Engineer: The surface this nanobody covers, on a DUF7768 domain-containing protein from Eubacteriales, is mostly helical, with some strand and loop alongside.

The target sequence is: MNNKPWAYVTSAWSADRSRAKRSAKRYCRKLYEAGYTPICPLLSLPEVIDTSNADEYKDYMDMSEDMLRRSRILVVCGSAVDDTVLTDIAIANRFHVASSTMRGVLGVDKNKKEQ

The starting binder is: EVQLVESGGGVVQPGGSLRLSCAASGFTDDLVRMYWYRQAAGIERELIASIVNDFLQKYVDSVKGRFTISRDNSENTMYLQMNSLRAEDTGLYYCASLEILSTRGGIPKKYWGQGTLVTVSS

Structure prediction before any mutation:
């Protein structure tokens, strides 16, 4: 009941980082409203990890992978699919984490509303 | 060794249908994104459809509504259902795939099949 399942947010990041960050916040808010715990390492980890440093970047990738592996579902947000999104999908596939779009996830939550 | 093998090409009349298949083998990591390209004589190779996993399909305008790309969740075979074929659809159809390393930021690698010929003629 109090344990909201983890939904890992993936979205395109390479075009405009400020716009991508704002969009990711909106995606996380929508998933929270839909009853999920939104997981989005791109919103938090770069604030404390220097991703231009090769060793720290490896740590960032390992931590992000671990969070995705523990998630109930990977949610592909937005219309663009860049290398970030493709890599997250590949990780989810390898660890058998289900992947869906935002629309797909919100439709599933609609069906669970009456229970 | 990664291999992509297309099949299902042939000769068909305008308005007819064909279903192309792309069998993938030898992959060590996931083929997250797969593509269909075509090449008509004298024209550069053209992307016509792509799919991510089994659910994010994209098409160029010239084939929307006529062609459907699909993929089994087991991901070793991709399909292209081609309906309402026209003479301008004649060409070599290539399967391509993007191999993504699932554990780390390796460079994605693109692989190509050898092509299957589609001829639409009256």
């Amino acid at each position: 009941m109090n344990n909201k399942p983890w939904a890992y947010v993936t979205s395109a990041w390479s075009a405009d980082r400020s716009r991508a960050k704002r969009s990711a916040k909106r995606y996380c808010r929508k998933l929270y409203e839909a009853g999920y715990t939104p997981i989005c390492p791109l919103l938090s980890l770069p604030e404390v990890i220097d991703t231009s440093n090769a060793d720290e970047y490896k740590d960032y990738m390992d931590m992000s992978e671990d969070m995705l592996r523990r998630s109930r579902i990977l949610v592909v947000c937005g219309s663009a699919v860049d290398d970030t999104v493709l890599t997250d999908i590949a990780i989810a596939n390898r660890f058998h984490v289900a992947s869906s779009t935002m629309r797909g996830v919100l439709g599933v939550d609609k069906n669970k509303k009456e229970q | 060794e990664v291999q992509l093998v297309e099949s299902g090409g042939g000769v068909v009349q305008p308005g007819g249908s064909l279903r192309l298949s792309c069998a993938a083998s030898g992959f060590t990591d996931d083929l997250v994104r797969m593509y269909w390209y075509r090449q008509a004589a004298g024209i550069e190779r053209e992307l016509i459809a792509s799919i991510v996993n089994d659910f994010l399909q994209k098409y160029v305008d010239s084939v929307k509504g006529r062609f459907t790309i699909s993929r089994d969740n087991s991901e070793n075979t991709m399909y292209l259902q081609m309906n309402s074929l026209r003479a301008e659809d004649t060409g070599l159809y290539y399967c391509a795939s993007l191999e993504i390393l699932s554990t780390r930021g390796g460079i994605p690698k693109k692989y190509w099949g050898q092509g299957t010929l589609v001829t639409v003629s009256s």

Numbering runs sequentially along each chain, with no antibody scheme. What meets what at the outset?

Analyst: Binder V32, R33, V52 and I100 cover a helical patch formed by target L86, T87, I89 and A90. Binder D30 and N53 hydrogen-bond to target N93, binder S102 does so to target R94, and binder F55 lies against the target strand from S99 to T101. All structures and binding effects here come from computation, not measurement.

Engineer: Where does a variant with S102D and T103I, both in CDR3, land relative to the start?

Analyst: Below it, by prediction, so the start remains the current lead. Binder S102 rests against target A90 and R94, while binder T103 only grazes R94. The variant cannot be placed reliably, and neither mutation can be blamed alone.

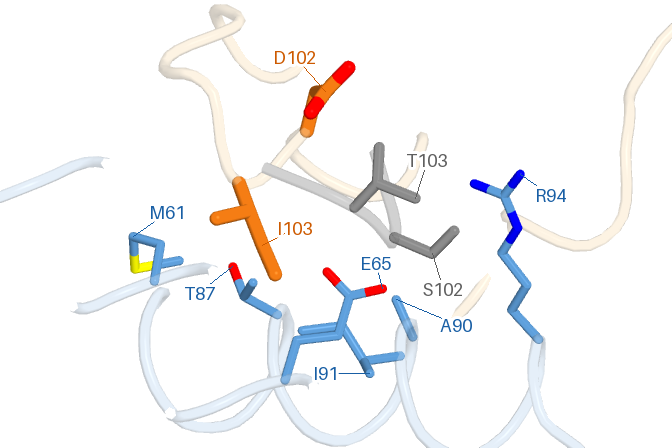
S102D and T103I are laid onto the earlier pose near target A90, I91 and R94, with old side chains gray, new ones orange and target residues blue. These views use one predicted model apiece and draw its polar contacts as dashes; the text counts only contacts that most of the models share.

Engineer: What would you expect L31I, in CDR1, to do to binding strength, if anything?

Analyst: Probably nothing. It is predicted to be about level and is not kept. Neither leucine nor isoleucine makes lasting contact with the target here.

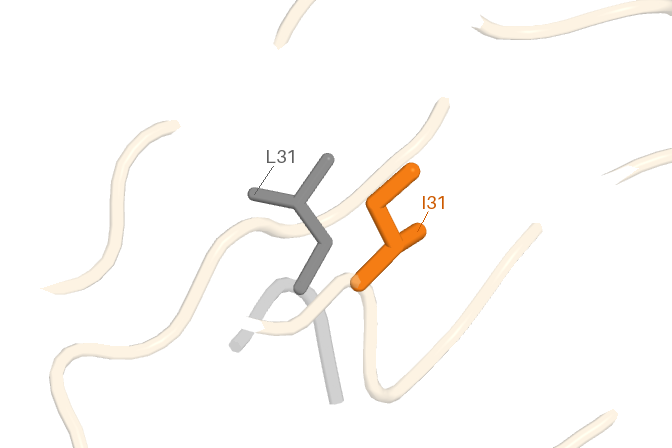
L31I is shown with no target residue close enough to draw.

Engineer: Suppose P108K were present in CDR3. Would this become a poorer binder?

Analyst: No, a better one by prediction, and it becomes the current lead. The proline only brushes target D83, whereas lysine forms a salt bridge with it, a plausible source of the gain. Nearby, binder T103 settles against target T87 and I91, and the backbone of binder I100 replaces S102 as a hydrogen-bond partner of target R94.

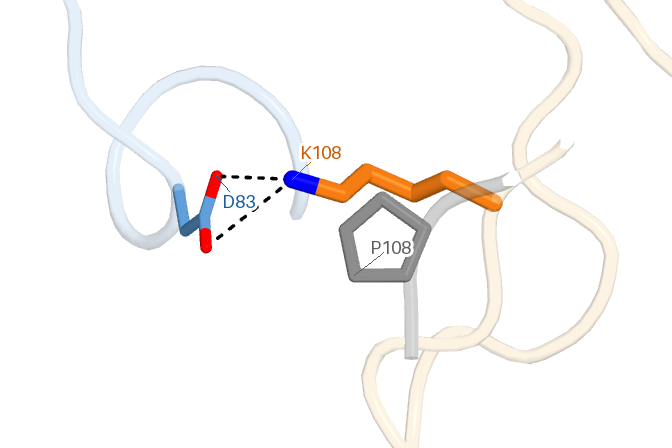
P108K is shown beside target D83.

Engineer: Where does I100T, in CDR3, land relative to the current lead?

Analyst: Below it, as computed. Isoleucine touches target L86 and A90, but threonine keeps only A90 and loses the backbone bond to target R94. Binder D29 also loses a salt bridge to R94, and other contacts shift. A smaller, more polar side chain probably covers this nonpolar patch less well.

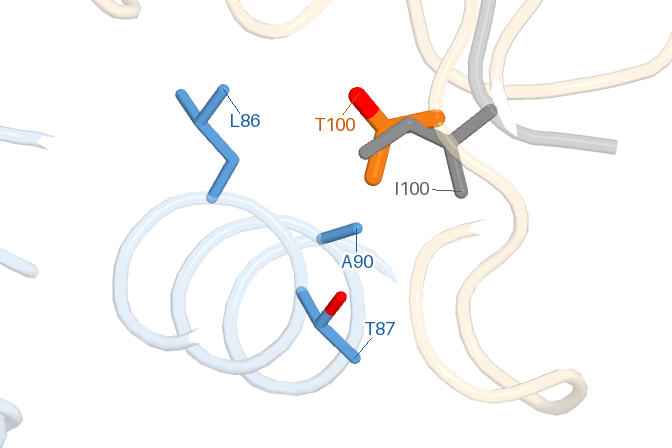
I100T is shown with target L86, T87 and A90.

Engineer: What should V32Y in CDR1 and K58Y in CDR2 together do to binding?

Analyst: Weaken it greatly, the prediction says. In the current lead, binder V32 sits against target A90, and binder K58 hydrogen-bonds to the backbone of target S79. The variant has no dependable bound arrangement. Crowding at the helix or loss of that bond could be responsible, but this step cannot separate them.

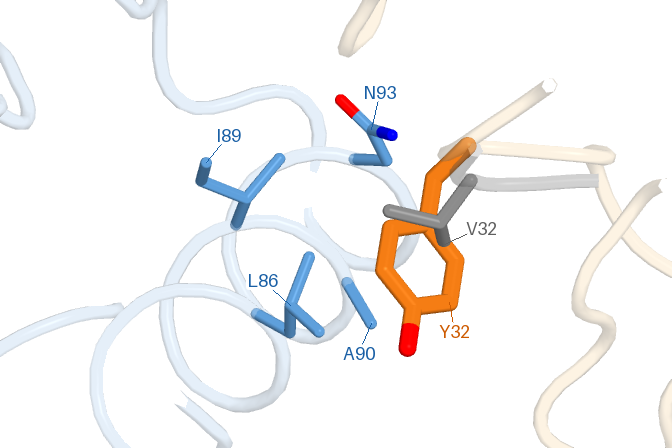
V32Y is shown with target L86, I89, A90 and N93.

Engineer: Suppose CDR2 carried D54I and CDR3 carried R104S. Would binding be poorer?

Analyst: Yes, it is predicted to be far poorer, with no trustworthy placement. Binder D54 only skims target K113, but binder R104 lies against target M61 and forms salt bridges with target D62 and E65. Serine has neither the reach nor the charge for that, which makes it a suspect, though D54I may contribute.

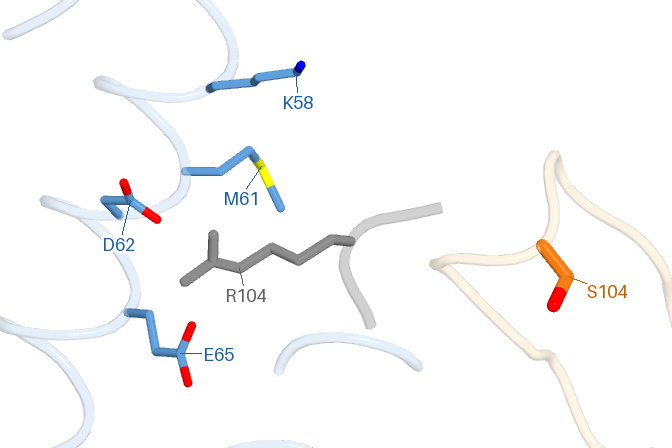
R104S is laid onto the earlier pose near target K58, M61, D62 and E65.

Engineer: How does L56F in CDR2, with T103Y in CDR3, compare with the current lead?

Analyst: It is predicted to fall below it. Binder position 56 extends its contact from target V81 to V76 and S79 as well, while binder position 103 keeps target I91 and trades T87 for R94. Binder I100 loses its backbone bond to target R94, and binder R104 leaves target M61. The larger rings may gain contact at their neighbours' expense.

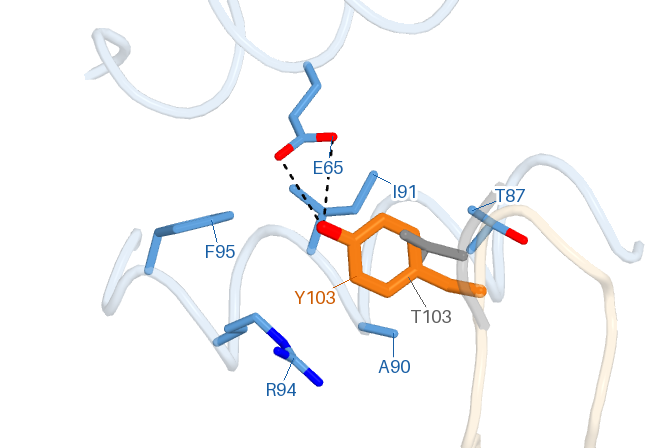
T103Y is shown with target T87, I91, R94 and F95.

Engineer: What effect would you expect from D54Y with I100F?

Analyst: Much weaker predicted binding. Binder position 54 swaps a glancing contact with target K113 for one with S99. Phenylalanine still meets target L86 and A90 but lacks the backbone bond to R94, and binder R104 comes near target K58, another positive charge. These changes do not clearly explain so large a drop.

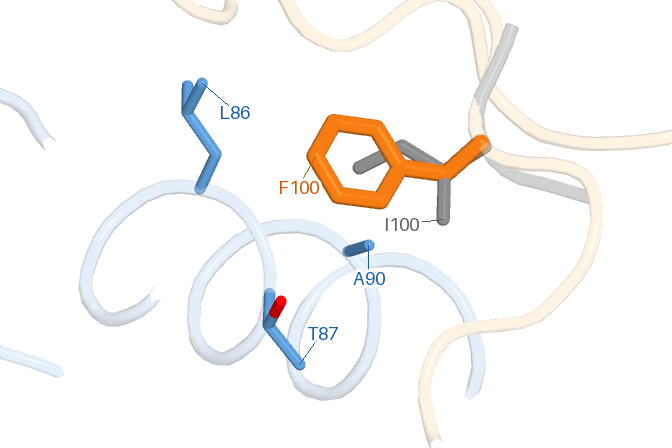
I100F is shown with target L86, T87 and A90.

Engineer: Suppose F55D were present in CDR2. Would that make a poorer binder?

Analyst: Yes, a far poorer one as modelled, with no reliable fit to the target. Phenylalanine covers target V76, S99, S100 and T101. Aspartate probably fails because it removes that nonpolar cover and brings a charge that is costly to bury.

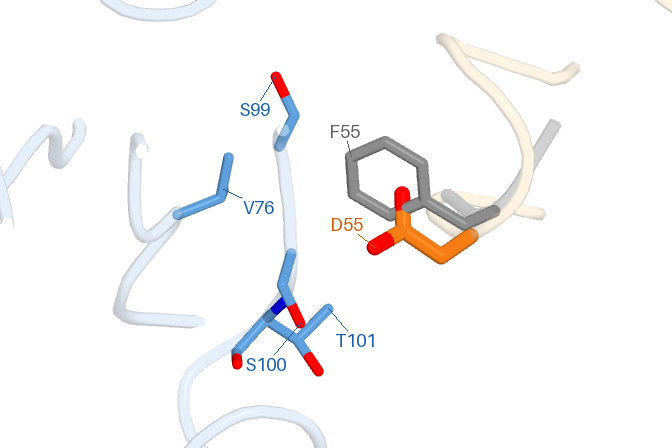
F55D is laid onto the earlier pose near target V76, S99, S100 and T101.

Engineer: Where does N53H in CDR2, with L98W in CDR3, land?

Analyst: Far below the current lead in the predictions, and its placement is uncertain. Binder N53 hydrogen-bonds to target N93, while binder L98 hardly reaches target L86. Both replacements are bulkier, and either might disturb the fit along the helix.

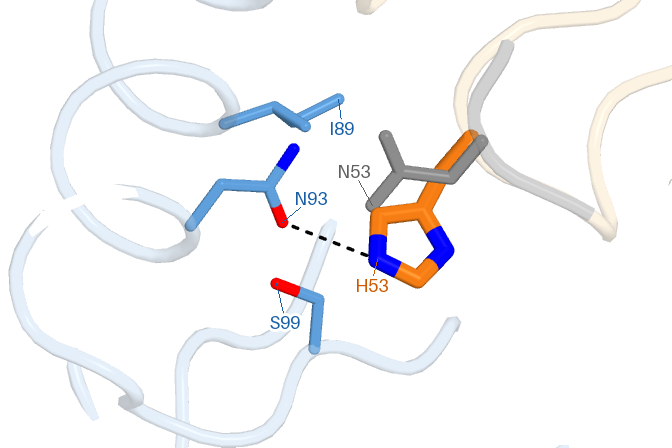
N53H is shown with target I89, N93 and S99.

Engineer: What would V32I with D54P do to binding strength?

Analyst: The expected result is a large loss, and no convincing complex emerges. Isoleucine adds bulk where binder V32 meets target A90. Proline replaces an aspartate with only a faint contact to target K113, but it could distort the CDR2 backbone. Either explanation remains possible.

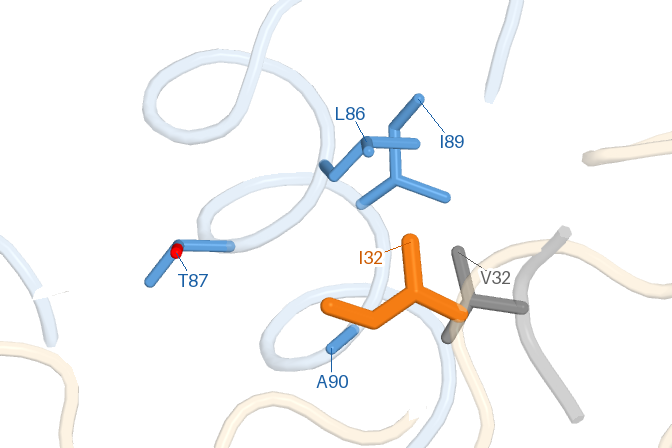
V32I is shown with target L86, T87, I89 and A90.

Engineer: Suppose N53G were the only mutation. Would the binder be poorer?

Analyst: Yes, by prediction. Glycine gives up the hydrogen bond to target N93 and makes no persistent contact of its own. Binder V32 gains contact with target L86, apparently too little to compensate. This suggests that the asparagine's amide is useful here.

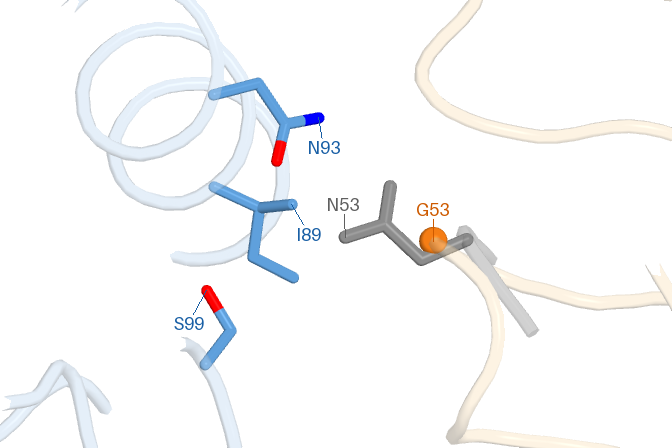
N53G is shown with target I89, N93 and S99.

Engineer: Where does I100W stand against the current lead?

Analyst: Below it, as modelled. Tryptophan keeps target A90, exchanges L86 for T87 and loses the backbone bond to R94, while binder T103 loses target T87 and I91. Since threonine also falls short, the position seems to suit a medium-sized hydrophobic side chain.

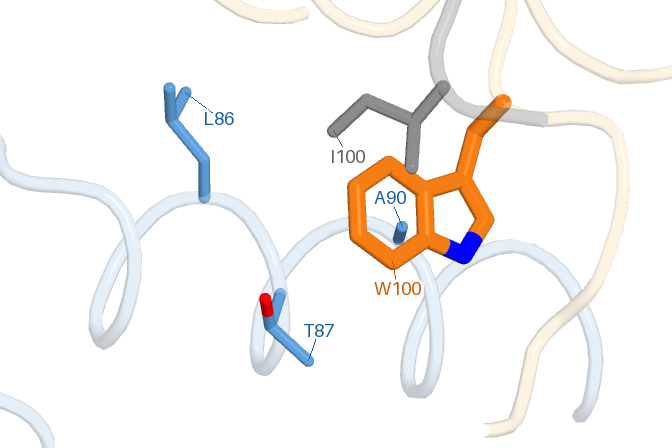
I100W is shown with target L86, T87 and A90.

Engineer: What would you expect V32Q to do?

Analyst: Weaken binding greatly, according to the prediction. Glutamine still touches target A90, but target R94 loses both its salt bridge with binder D29 and its hydrogen bond to the binder I100 backbone. A longer, polar side chain may fit poorly against the helix. The tyrosine and isoleucine variants agree with a size limit, though each carries another mutation.

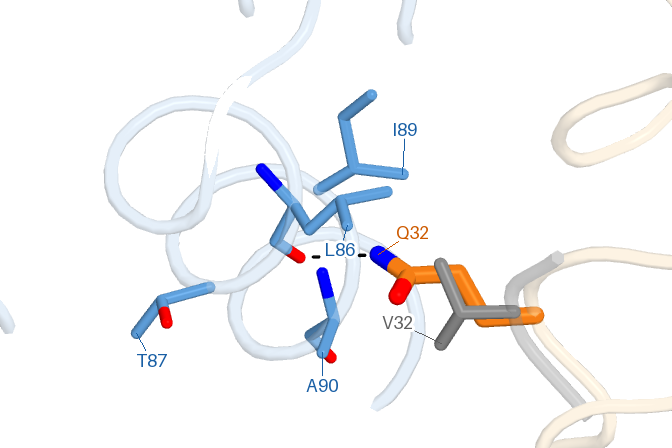
V32Q is shown with target L86, T87, I89 and A90.

Engineer: Suppose D29G were present in CDR1. Would binding suffer?

Analyst: No, it is predicted to improve, and this becomes the current lead, with P108K retained. Glycine has no stable target contact, so the salt bridge to target R94 goes, as does binder I100's backbone bond to it. The contacts do not explain the gain. They do suggest that losing those same bonds is not enough to explain the earlier drops.

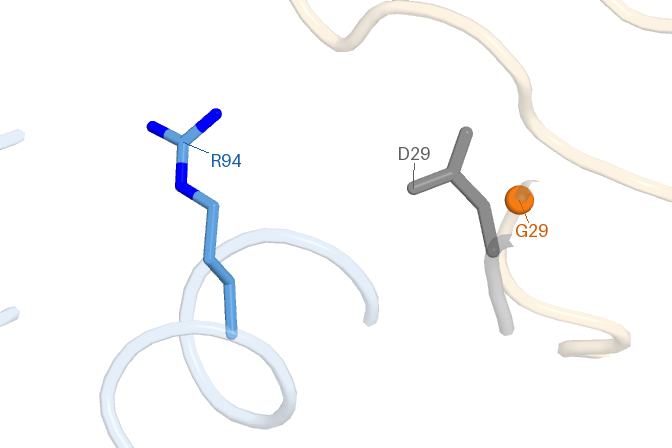
D29G is shown beside target R94.

Engineer: Where does L31I with F55I land relative to that design?

Analyst: Above it, as computed, and both mutations are kept. Binder position 31 still has no lasting contact, while I55 covers target V76, S99, S100 and T101 as phenylalanine does. Binder N53 gains a hydrogen bond to target S99, binder D30 reaches target A90, and binder V52 trades target L86 for V81. L31I alone is neutral in the starting design, so F55I is the likelier cause, perhaps by letting CDR2 sit closer.

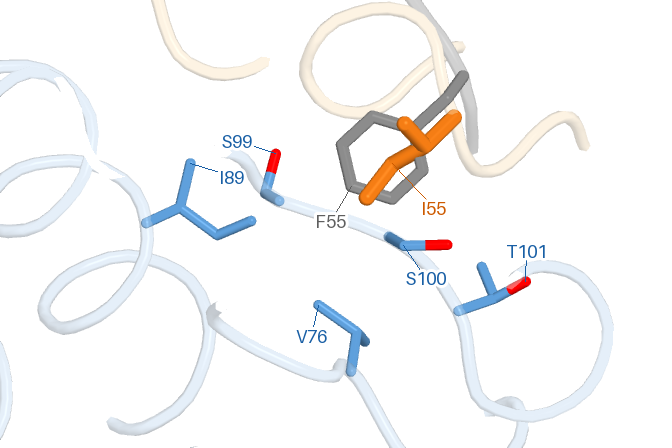
F55I is shown with target V76, I89, S99, S100 and T101.

Engineer: Which design ranks best overall?

Analyst: The one carrying D29G, L31I, F55I and P108K. It is predicted to bind far better than the start, and its interface is modelled with confidence.

Its sequence is: EVQLVESGGGVVQPGGSLRLSCAASGFTGDIVRMYWYRQAAGIERELIASIVNDILQKYVDSVKGRFTISRDNSENTMYLQMNSLRAEDTGLYYCASLEILSTRGGIKKKYWGQGTLVTVSS

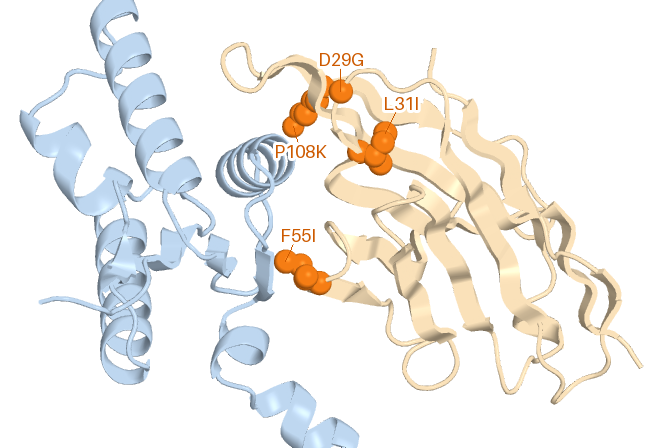
The whole final complex is shown with the target pale blue, the binder pale orange and side chains that differ from the start as orange spheres.

Engineer: What does this target want from a binder?

Analyst: The predictions favor modestly sized hydrophobic side chains at the centre: valine at binder 32 and isoleucine at 100 against the helix around target A90. On the target strand, they favor a nonpolar residue at binder 55, with isoleucine apparently ahead of phenylalanine. Binder D30 and N53 supply hydrogen bonds to target N93, and binder K58 supplies one to the backbone of target S79.

They also favor positive charges facing the target's acids, with binder K108 at target D83 and, less directly supported, binder R104 at target D62 and E65. Not every salt bridge helps, since glycine outranks aspartate at binder 29. On the binder, the predictions argue against enlarging position 32, putting aspartate at 55, removing the amide at 53, or making 100 either polar or aromatic.